Design review of a minibinder against NapG

A leucine on a short helix of NapG, a ferredoxin-type protein from Escherichia coli, is the landmark of the site reviewed here. The starting design, a 66-residue helical minibinder, gathers several side chains around it and reaches across neighboring hydrophobic strands to an acidic loop. All structures and outcomes below are computed predictions, and none comes from an experiment.

Target sequence: SGVRLRPPGAINENAFASACVRCGQCVQACPYDTLKLATLASGLSAGTPYFVARDIPCEMCEDIPCAKVCPSGALDREIESIDDARMGLAVLVDQENCLNFQGLRCDVCYRECPKIDEAITLELERNTRTGKHARFLPTVHSDACTGCGKCEKVCVLEQPAIKVLPLSLAKGELGHHYRFGWLEGNNGKS

Starting binder sequence: PSLRERFLAAFAEVKEELGVSEEDYEDTAALVRDAKKDSDEAMRSFLNTLAQVMPDWFRIAFDRAQ

Predicted complex (target, then binder):
């Protein structure tokens, strides 16, 4: 299994479980089988909707049918654009195993991002001493990432090097890319 | 014990001491448990990278485990 994410439009997690009436309408409305209801083993979260990015990511439906059918406001019906969703933040959690950080050429997370060149870019990095071993580093931009999970789904590694984390776990600032970890690991010029 | 095991034990203590939510605890523990890291050296590099993006209680648990 993996990290559980809320559907687009979800209110803050500290209020979500009490607001959700556990009707399951959002799961029924999702055309892609992305959403599941939490089982009784989830305690207070039982019956609430979630998805796992590595299993079936959110397709970022323009009409946001899951939120529009929510009767309680646990999913905010007033969300104007799917681009405003903040289901989580994609983070390069395993830079060591990422093929691009090893100097190979991989672009599947970049290519499959529905907000390509806004939420994710490939940043050229050169060895400034020799000019050799240039790398094209996936860089997530927190102000545009919706947390849909397509990048995590398509990562070619058995354990994906890029993962979508709930916003409570990803402390990167909204409005800027999540570059600090990989920049410090690469050359220390930040 | 391995660094993975030491981190998970320290994190269980930190969770109680600092009031990390059950959901954040479970998600974070799974990230570390499931990581494909075959040595303490590889695990240390992974944990150090995570400490740069995770809340402060992650670094506290990592420091305690070392």
């Amino acid at each position: 299994s993996g990290v559980r994410l809320r559907p687009p439009g979800a209110i803050n997690e500290n209020a979500f479980a009490s607001a959700c009436v556990r009707c399951g309408q959002c799961v029924q409305a999702c055309p892609y089988d992305t959403l599941k209801l939490a089982t009784l083993a989830s305690g207070l979260s039982a019956g609430t909707p979630y998805f796992v990015a590595r299993d079936i990511p959110c397709e970022m439906c323009e009409d946001i049918p899951c939120a529009k059918v929510c009767p309680s406001g646990a999913l905010d019906r007033e969300i104007e654009s799917i681009d405003d969703a903040r289901m989580g933040l994609a983070v390069l959690v395993d830079q060591e195993n990422c093929l691009n950080f090893q100097g190979l050429r991989c672009d599947v997370c970049y290519r499959e991002c529905p907000k390509i060149d806004e939420a994710i870019t490939l940043e050229l990095e050169r060895n400034t001493r020799t000019g050799k071993h240039a790398r094209f580093l996936p860089t997530v931009h927190s102000d545009a990432c919706t947390g849909c999970g397509k990048c995590e789904k398509v990562c070619v590694l058995e354990q994906p090097a890029i993962k979508v984390l709930p916003l409570s776990l990803a402390k990167g600032e909204l409005g800027h890319h999540y570059r600090f970890g990989w920049l410090e690991g690469n050359n220390g010029k930040s | 014990p391995s660094l993975r095991e030491r981190f998970l034990a320290a994190f269980a203590e930190v969770k109680e001491e600092l009031g990390v939510s059950e959901e954040d605890y479970e998600d974070t523990a799974a990230l570390v448990r499931d990581a494909k890291k075959d040595s303490d050296e590889a695990m240390r590099s992974f944990l150090n990278t995570l400490a740069q993006v995770m809340p402060d209680w992650f670094r506290i648990a990592f420091d305690r485990a070392q």

Each step mutates the best design so far, which is the starting design until a variant replaces it.

1. Val53Met changes a residue in binder helix 3 that rests against target Val91 and Tyr178 and shares a backbone hydrogen bond with target Lys171. Carrying it, the binder forms a predicted interaction that about matches that of the starting design, which stays. Methionine keeps the same partners, so its extra length appears to add little.

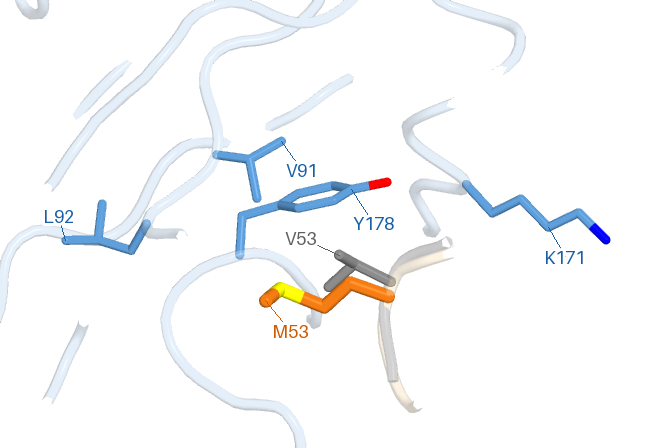
Val53Met is shown with the old side chain in gray, the new one in orange, and target Val91, Leu92, Lys171 and Tyr178 in blue. Each close-up shows one of several predicted models, with close polar atoms joined by dashes; the text follows the consensus of the predictions, so the two can differ.

2. Lys36Tyr replaces a binder loop lysine that forms a salt bridge with target Glu158 and touches target Gln159. Relative to the best design so far, the variant is impaired in predicted binding and is dropped. Tyrosine keeps only the Gln159 contact, and binder Lys37 loses its bridge to target Glu96. The ring may disturb the loop as well as remove a charge.

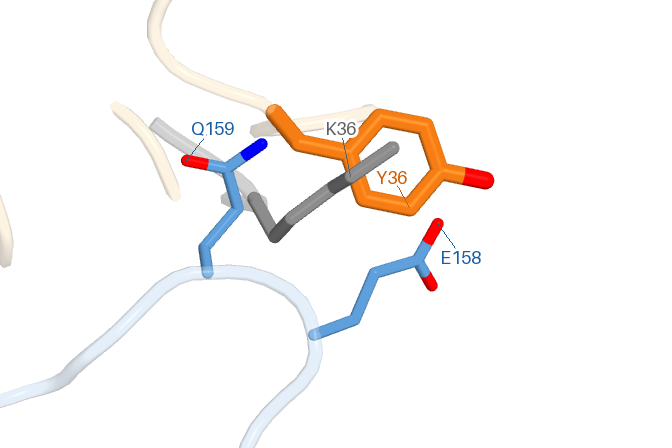
Lys36Tyr is shown with target Glu158 and Gln159.

3. Met54Tyr alters a binder loop residue that lies against target Leu169, the landmark leucine, and makes a backbone hydrogen bond to target Lys171. It is worth a look because it severely impairs modelled binding. Tyrosine trades both contacts for target Leu165, and binder Asp24 loses its hydrogen bond to target Ser168. The ring is probably too bulky here, and methionine stays.

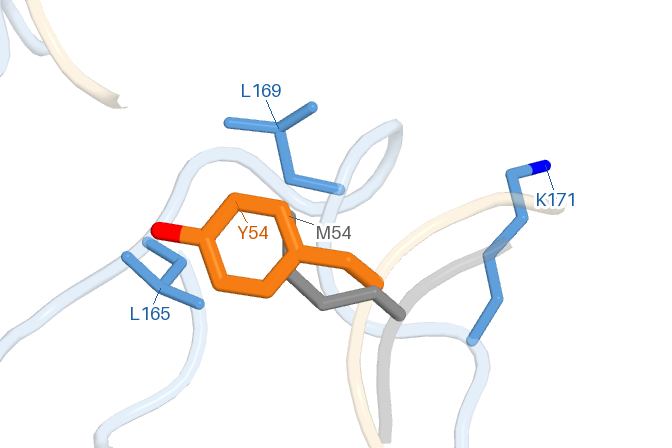
Met54Tyr is shown with target Leu165, Leu169 and Lys171.

4. Lys37Pro removes a binder loop lysine that pairs with target Asp94 and Glu96. The variant is predicted to be affinity-lowering and is set aside. Proline only grazes Asp94, and the bridge from binder Lys36 to target Glu158 also disappears. Lost charge pairing is a likely cause, perhaps compounded by a stiffer backbone.

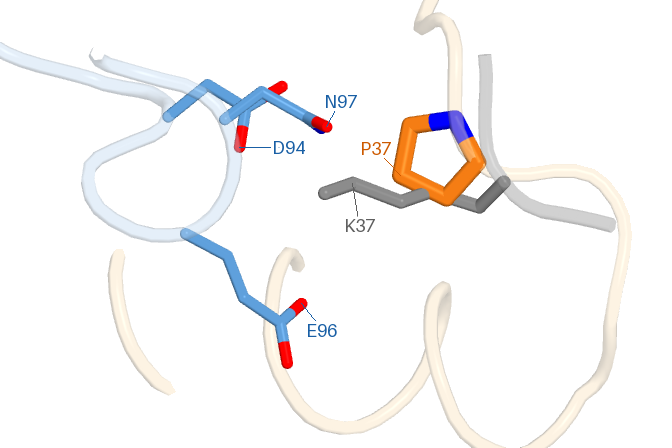
Lys37Pro is shown with target Asp94, Glu96 and Asn97.

5. Leu50Val shortens a side chain in binder helix 3 that sits on target Val93. Should it be made, recognition of the target is expected to deteriorate sharply, so leucine stays. Valine still reaches Val93, but binder Val53 and Asp56 lose their bonds to target Lys171. A shorter, beta-branched residue, less suited to a helix, may change how this segment seats.

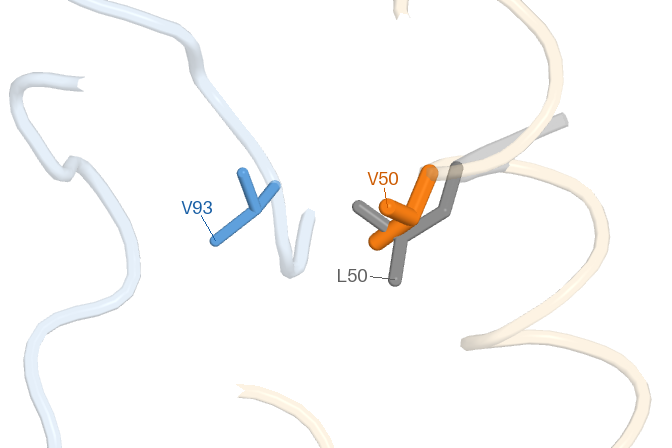
Leu50Val is shown with target Val93.

6. Asp27Leu puts a hydrophobic residue in binder helix 2, where aspartate touches target Val3. The binder then forms a weaker computed interaction than the best design so far, and the mutation is dropped. Leucine adds target Pro166 and Leu169, while binder Phe46 leaves target Asp94 and binder Val53 leaves target Val91. The local gain seems to cost packing along helix 3.

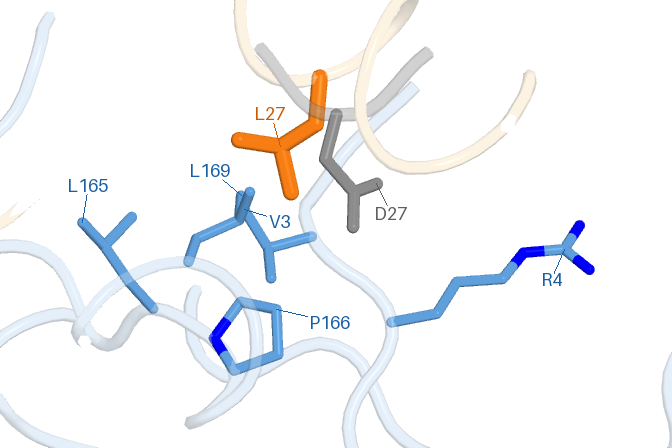
Asp27Leu is shown with target Val3, Arg4, Pro166 and Leu169.

7. Asp34Glu lengthens an acidic residue in binder helix 2 that scarcely reaches target Gln159. The binder is essentially unchanged in predicted binding, and the variant is not adopted. Glutamate hydrogen-bonds to target Ser1 and salt bridges form elsewhere with target Arg4, but helix 3 loses some packing. These effects may cancel.

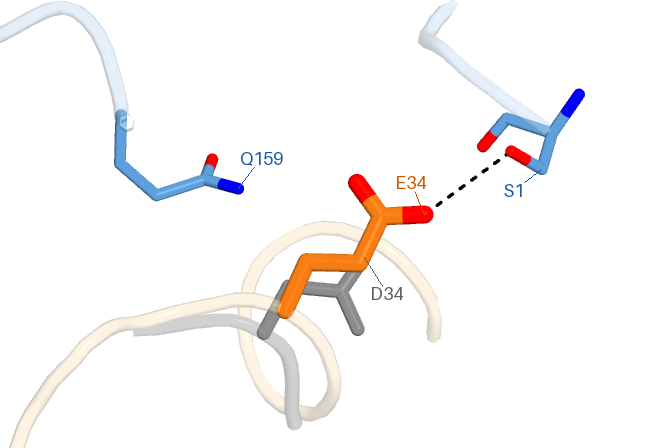
Asp34Glu is shown with target Ser1 and Gln159.

8. Asp27Trp replaces the binder aspartate beside target Val3 with a large aromatic residue. It merits attention because it impairs predicted binding, and it is not kept. Tryptophan covers target Val3, Arg4, Pro166 and Leu169, yet the binder's salt bridges to target Glu158 and Lys171 vanish. As with leucine, hydrophobic bulk here appears to unsettle other contacts.

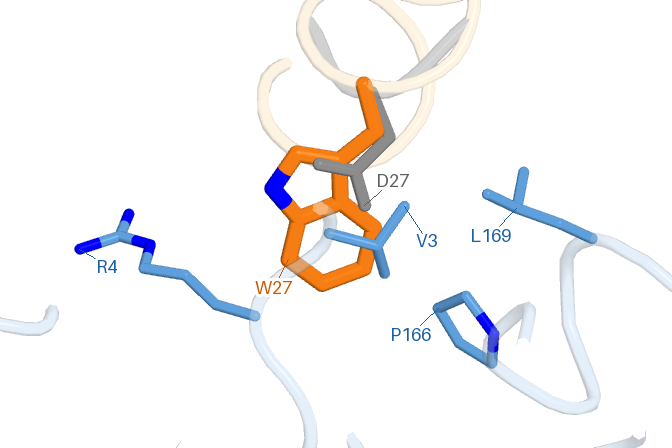
Asp27Trp is shown with target Val3, Arg4, Pro166 and Leu169.

9. Val53Ile adds one carbon to the binder valine lying against target Val91 and Tyr178. The variant is predicted to be slightly affinity-enhancing and becomes the best design so far. Isoleucine keeps both partners, although the backbone hydrogen bond to target Lys171 is absent from this model. It may fill the space a little better while retaining the branched shape that methionine lacks.

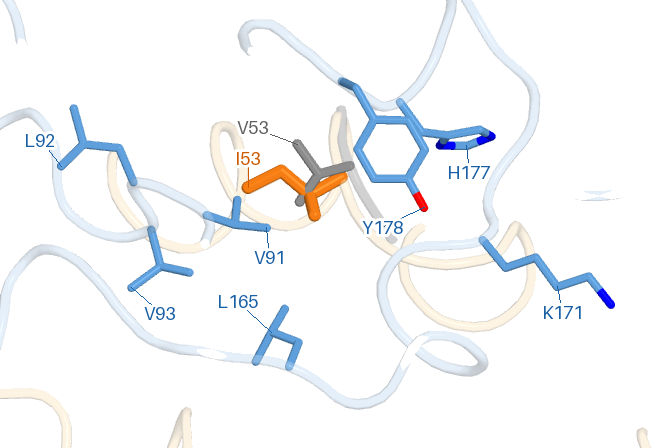
Val53Ile is shown with target Val91, Val93, Lys171 and Tyr178.

10. Met54Val shortens the binder residue resting on target Leu169. With this mutation, recognition is expected to continue about unaltered, and methionine is retained. Valine gives up that packing but makes a backbone hydrogen bond to target Lys171, while binder Gln52 gains contacts with target Gly181 and Glu184. The position seems to accept a compact hydrophobic residue far more readily than tyrosine.

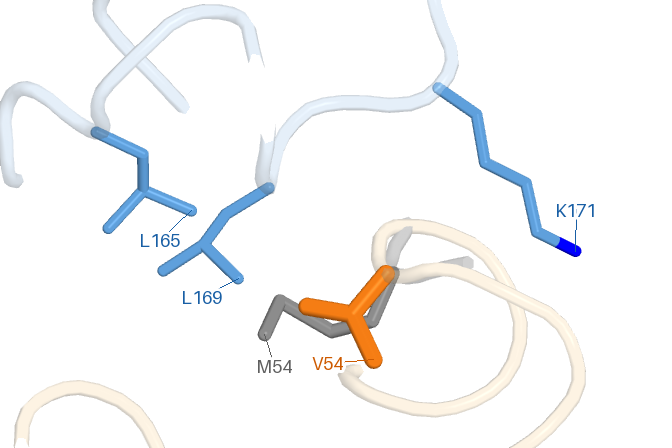
Met54Val is shown with target Leu165, Leu169 and Lys171.

11. Asp34Ser, Ile53Ala and Met54Gly come together. Binder Asp34 brushes target Ser1 and Gln159, Ile53 meets target Val91 and Tyr178, and Met54 meets target Leu169. The predicted interaction is far weaker than that of the best design so far, and the set is discarded. The binder cannot be placed reliably, so its new contacts are unknown. Lost hydrophobic packing is plausible, but no single mutation can be blamed.

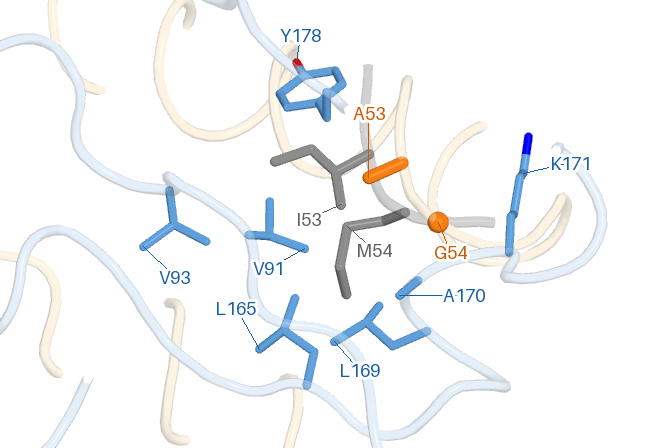
Ile53Ala and Met54Gly are shown with target Val91, Leu169, Lys171 and Tyr178.

12. Asp34Lys, Ile53Val and Asp56Leu are combined. Binder Asp34 lies at the edge of target Ser1 and Gln159, Ile53 touches target Val91 and Tyr178, and Asp56 sits near the like charge of target Glu173. The variant is greatly impaired in modelled binding and is dropped. No dependable bound arrangement emerges. Since valine and isoleucine differ only slightly in step 9, the other mutations or their combination probably matter more.

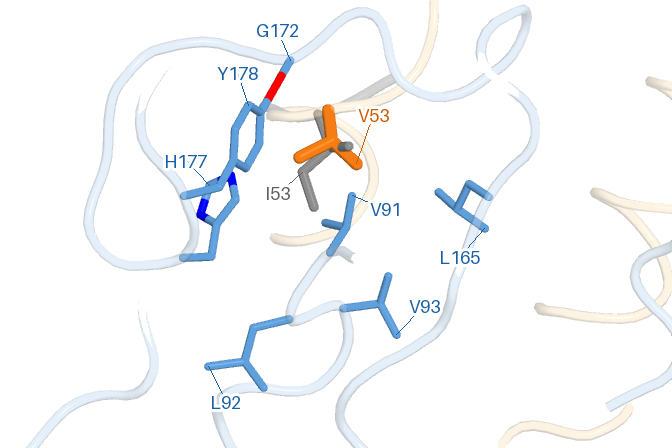
Ile53Val is shown with target Val91, Val93, Leu165 and Tyr178.

13. Lys37Asn, Thr49Lys and Gln52Phe replace, respectively, a salt bridge to target Asp94, faint contact with target Leu92 and Val93, and faint contact with target Tyr178. The set is notable for impairing predicted binding and is not kept. Binder Lys49 pairs with target Glu96, and both it and Phe52 reach target Trp182, while Asn37 only skims the acidic loop. The new contacts may not repay the loss of Lys37, which would agree with step 4.

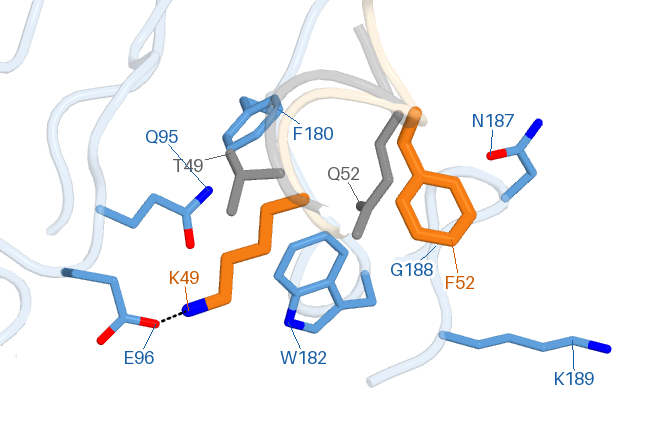
Gln52Phe and Thr49Lys are shown with target Glu96, Phe180, Trp182 and Asn187.

14. Glu23Ala, Ser45Arg and Gln52Gly are made together. Binder Glu23 bonds to target Arg6 and Ser45 but lies near the like charge of target Glu13. The binder's own Ser45 hydrogen-bonds to target Glu96, and its Gln52 grazes target Tyr178. The variant is computed to be affinity-preserving and is not adopted. Binder Arg45 forms a salt bridge with target Glu96, Ala23 has no stable partner, and Gly52 makes only marginal contact. Gains and losses may balance.

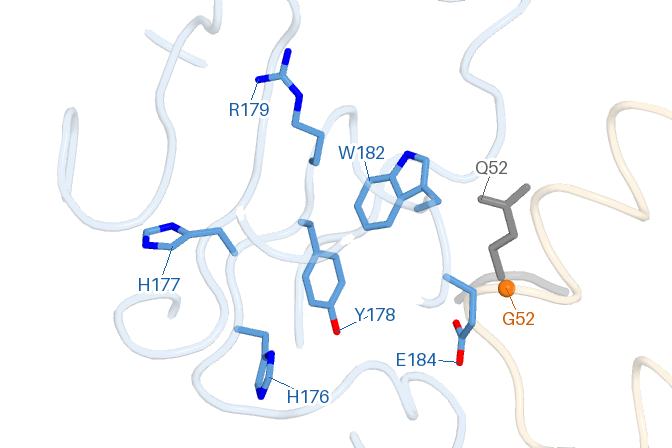
Gln52Gly is shown with target Tyr178, Trp182 and Glu184.

15. Asp27Asn, Asp34Glu and Phe46Tyr change binder residues that respectively touch target Val3, brush target Ser1 and Gln159, and lean on target Asp94. Should all three be made, recognition is predicted to improve greatly, and this becomes the best design so far. Binder Asn27 keeps Val3 and hydrogen-bonds to the backbone of target Arg4. Binder Glu34 touches target Ser1 and bonds to the backbone of target Gly2, while binder Tyr46 settles on target Val93. A better hold on the target's N-terminus is a plausible reason, but the credit belongs to the set, since Asp34Glu alone is neutral in step 7.

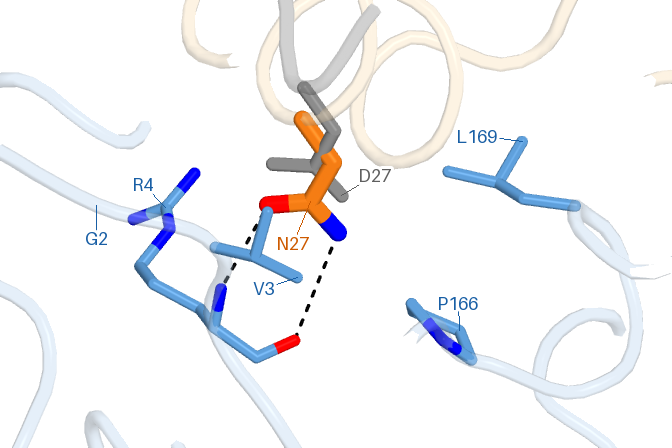
Asp27Asn is shown with target Gly2, Val3, Arg4, Pro166 and Leu169.

16. Glu23Ala and Lys36Pro remove two binder charges. Glu23 now bonds to target Arg4 and Ser45 while pressing against target Glu13, and Lys36 pairs with target Glu158 and touches target Gln159. Carrying both mutations, the binder forms a stronger predicted interaction than the best design so far and replaces it. Ala23 still touches Glu13, now without charge repulsion, and Pro36 keeps Gln159 and may steady the loop. Neither is tested alone, and Glu23Ala also belongs to the neutral set in step 14.

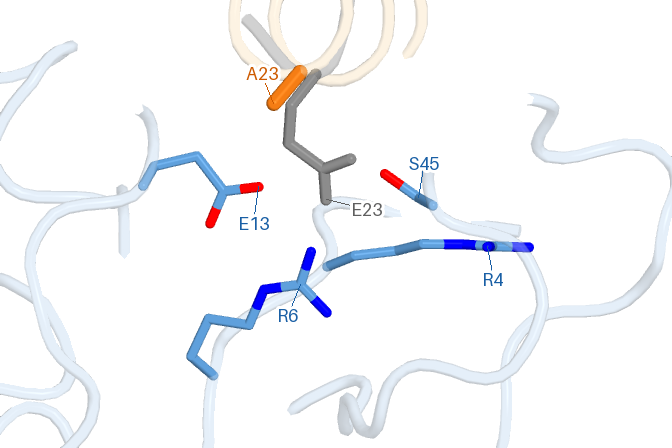
Glu23Ala is shown with target Arg4, Arg6, Glu13 and Ser45.

17. Ala30Val enlarges a residue in binder helix 2 that hardly reaches target Gly2. Relative to the best design so far, the binder is about unchanged in computed binding, so alanine stays. Valine lies against target Gly2 and Val3, but binder Leu31 loses target Lys163, possibly offsetting the gain.

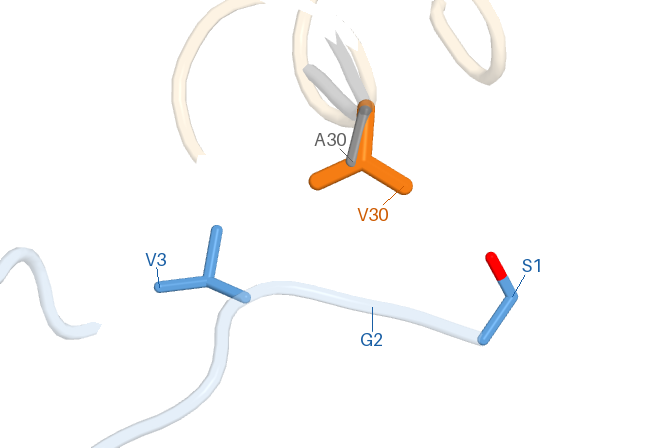
Ala30Val is shown with target Ser1, Gly2 and Val3.

18. Asn27Trp, Thr28Phe and Pro36Leu introduce larger hydrophobic side chains. Binder Asn27 holds target Val3 and the Arg4 backbone, Thr28 grazes target Leu169, and Pro36 touches target Gln159. The set is worth a look because it severely impairs predicted binding, and it is discarded. The modelled complex is too uncertain for contacts to explain this, though crowding along helix 2 would fit steps 6 and 8.

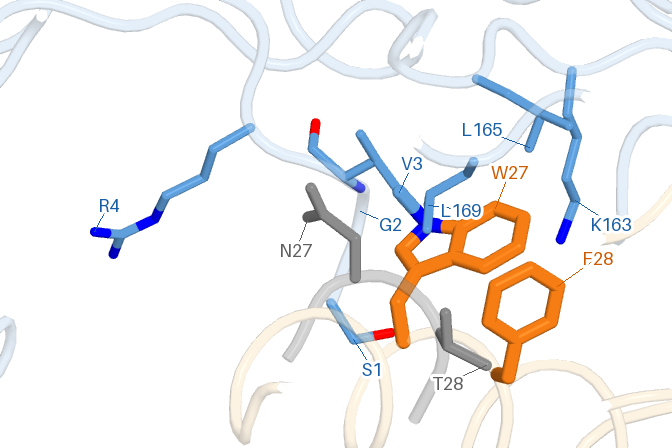
Asn27Trp and Thr28Phe are shown with target Val3, Arg4, Leu165 and Leu169.

The best design overall comes from step 16 and carries Glu23Ala, Asp27Asn, Asp34Glu, Lys36Pro, Phe46Tyr and Val53Ile. Its predicted binding is far better than that of the start, and its interface is modelled with confidence.

Final binder sequence: PSLRERFLAAFAEVKEELGVSEADYENTAALVREAPKDSDEAMRSYLNTLAQIMPDWFRIAFDRAQ

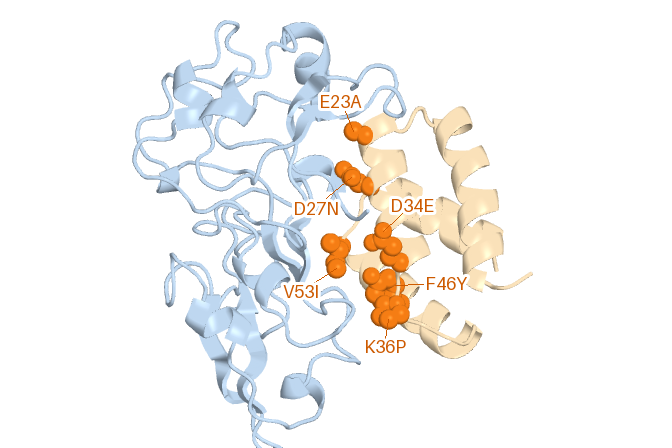
The final complex is shown with the target in pale blue, the binder in pale orange, and side chains that differ from the start as orange spheres.

For this target, the predictions favor a closely fitted hydrophobic center. Binder Leu31 meets target Val3, Lys163 and Leu165, binder Tyr46 and Leu50 cover target Val93, and binder Ile53 sits on target Val91. Binder Met54, Pro55 and Trp57 surround target Leu169, together with Asp24, which also hydrogen-bonds to target Ser168. Position 50 strongly prefers leucine to valine, 53 slightly prefers isoleucine, and 54 accepts methionine or valine. Positions 24, 31, 55 and 57 are never varied, so their preferences remain open.

Around that center, the predictions favor binder Lys37 facing target Asp94 and Glu96. They also favor binder Asn27 and Glu34 as hydrogen-bonding partners for the target's N-terminus, supported as a set with Tyr46, and the uncharged Ala23 and Pro36, supported as a pair. They disfavor hydrophobic bulk at 27, tyrosine at 36 or 54, the tested replacements of Lys37, and the combination that strips down 53 and 54. A side chain that touches more of NapG can still lower predicted affinity, so each gain needs checking against what is lost elsewhere.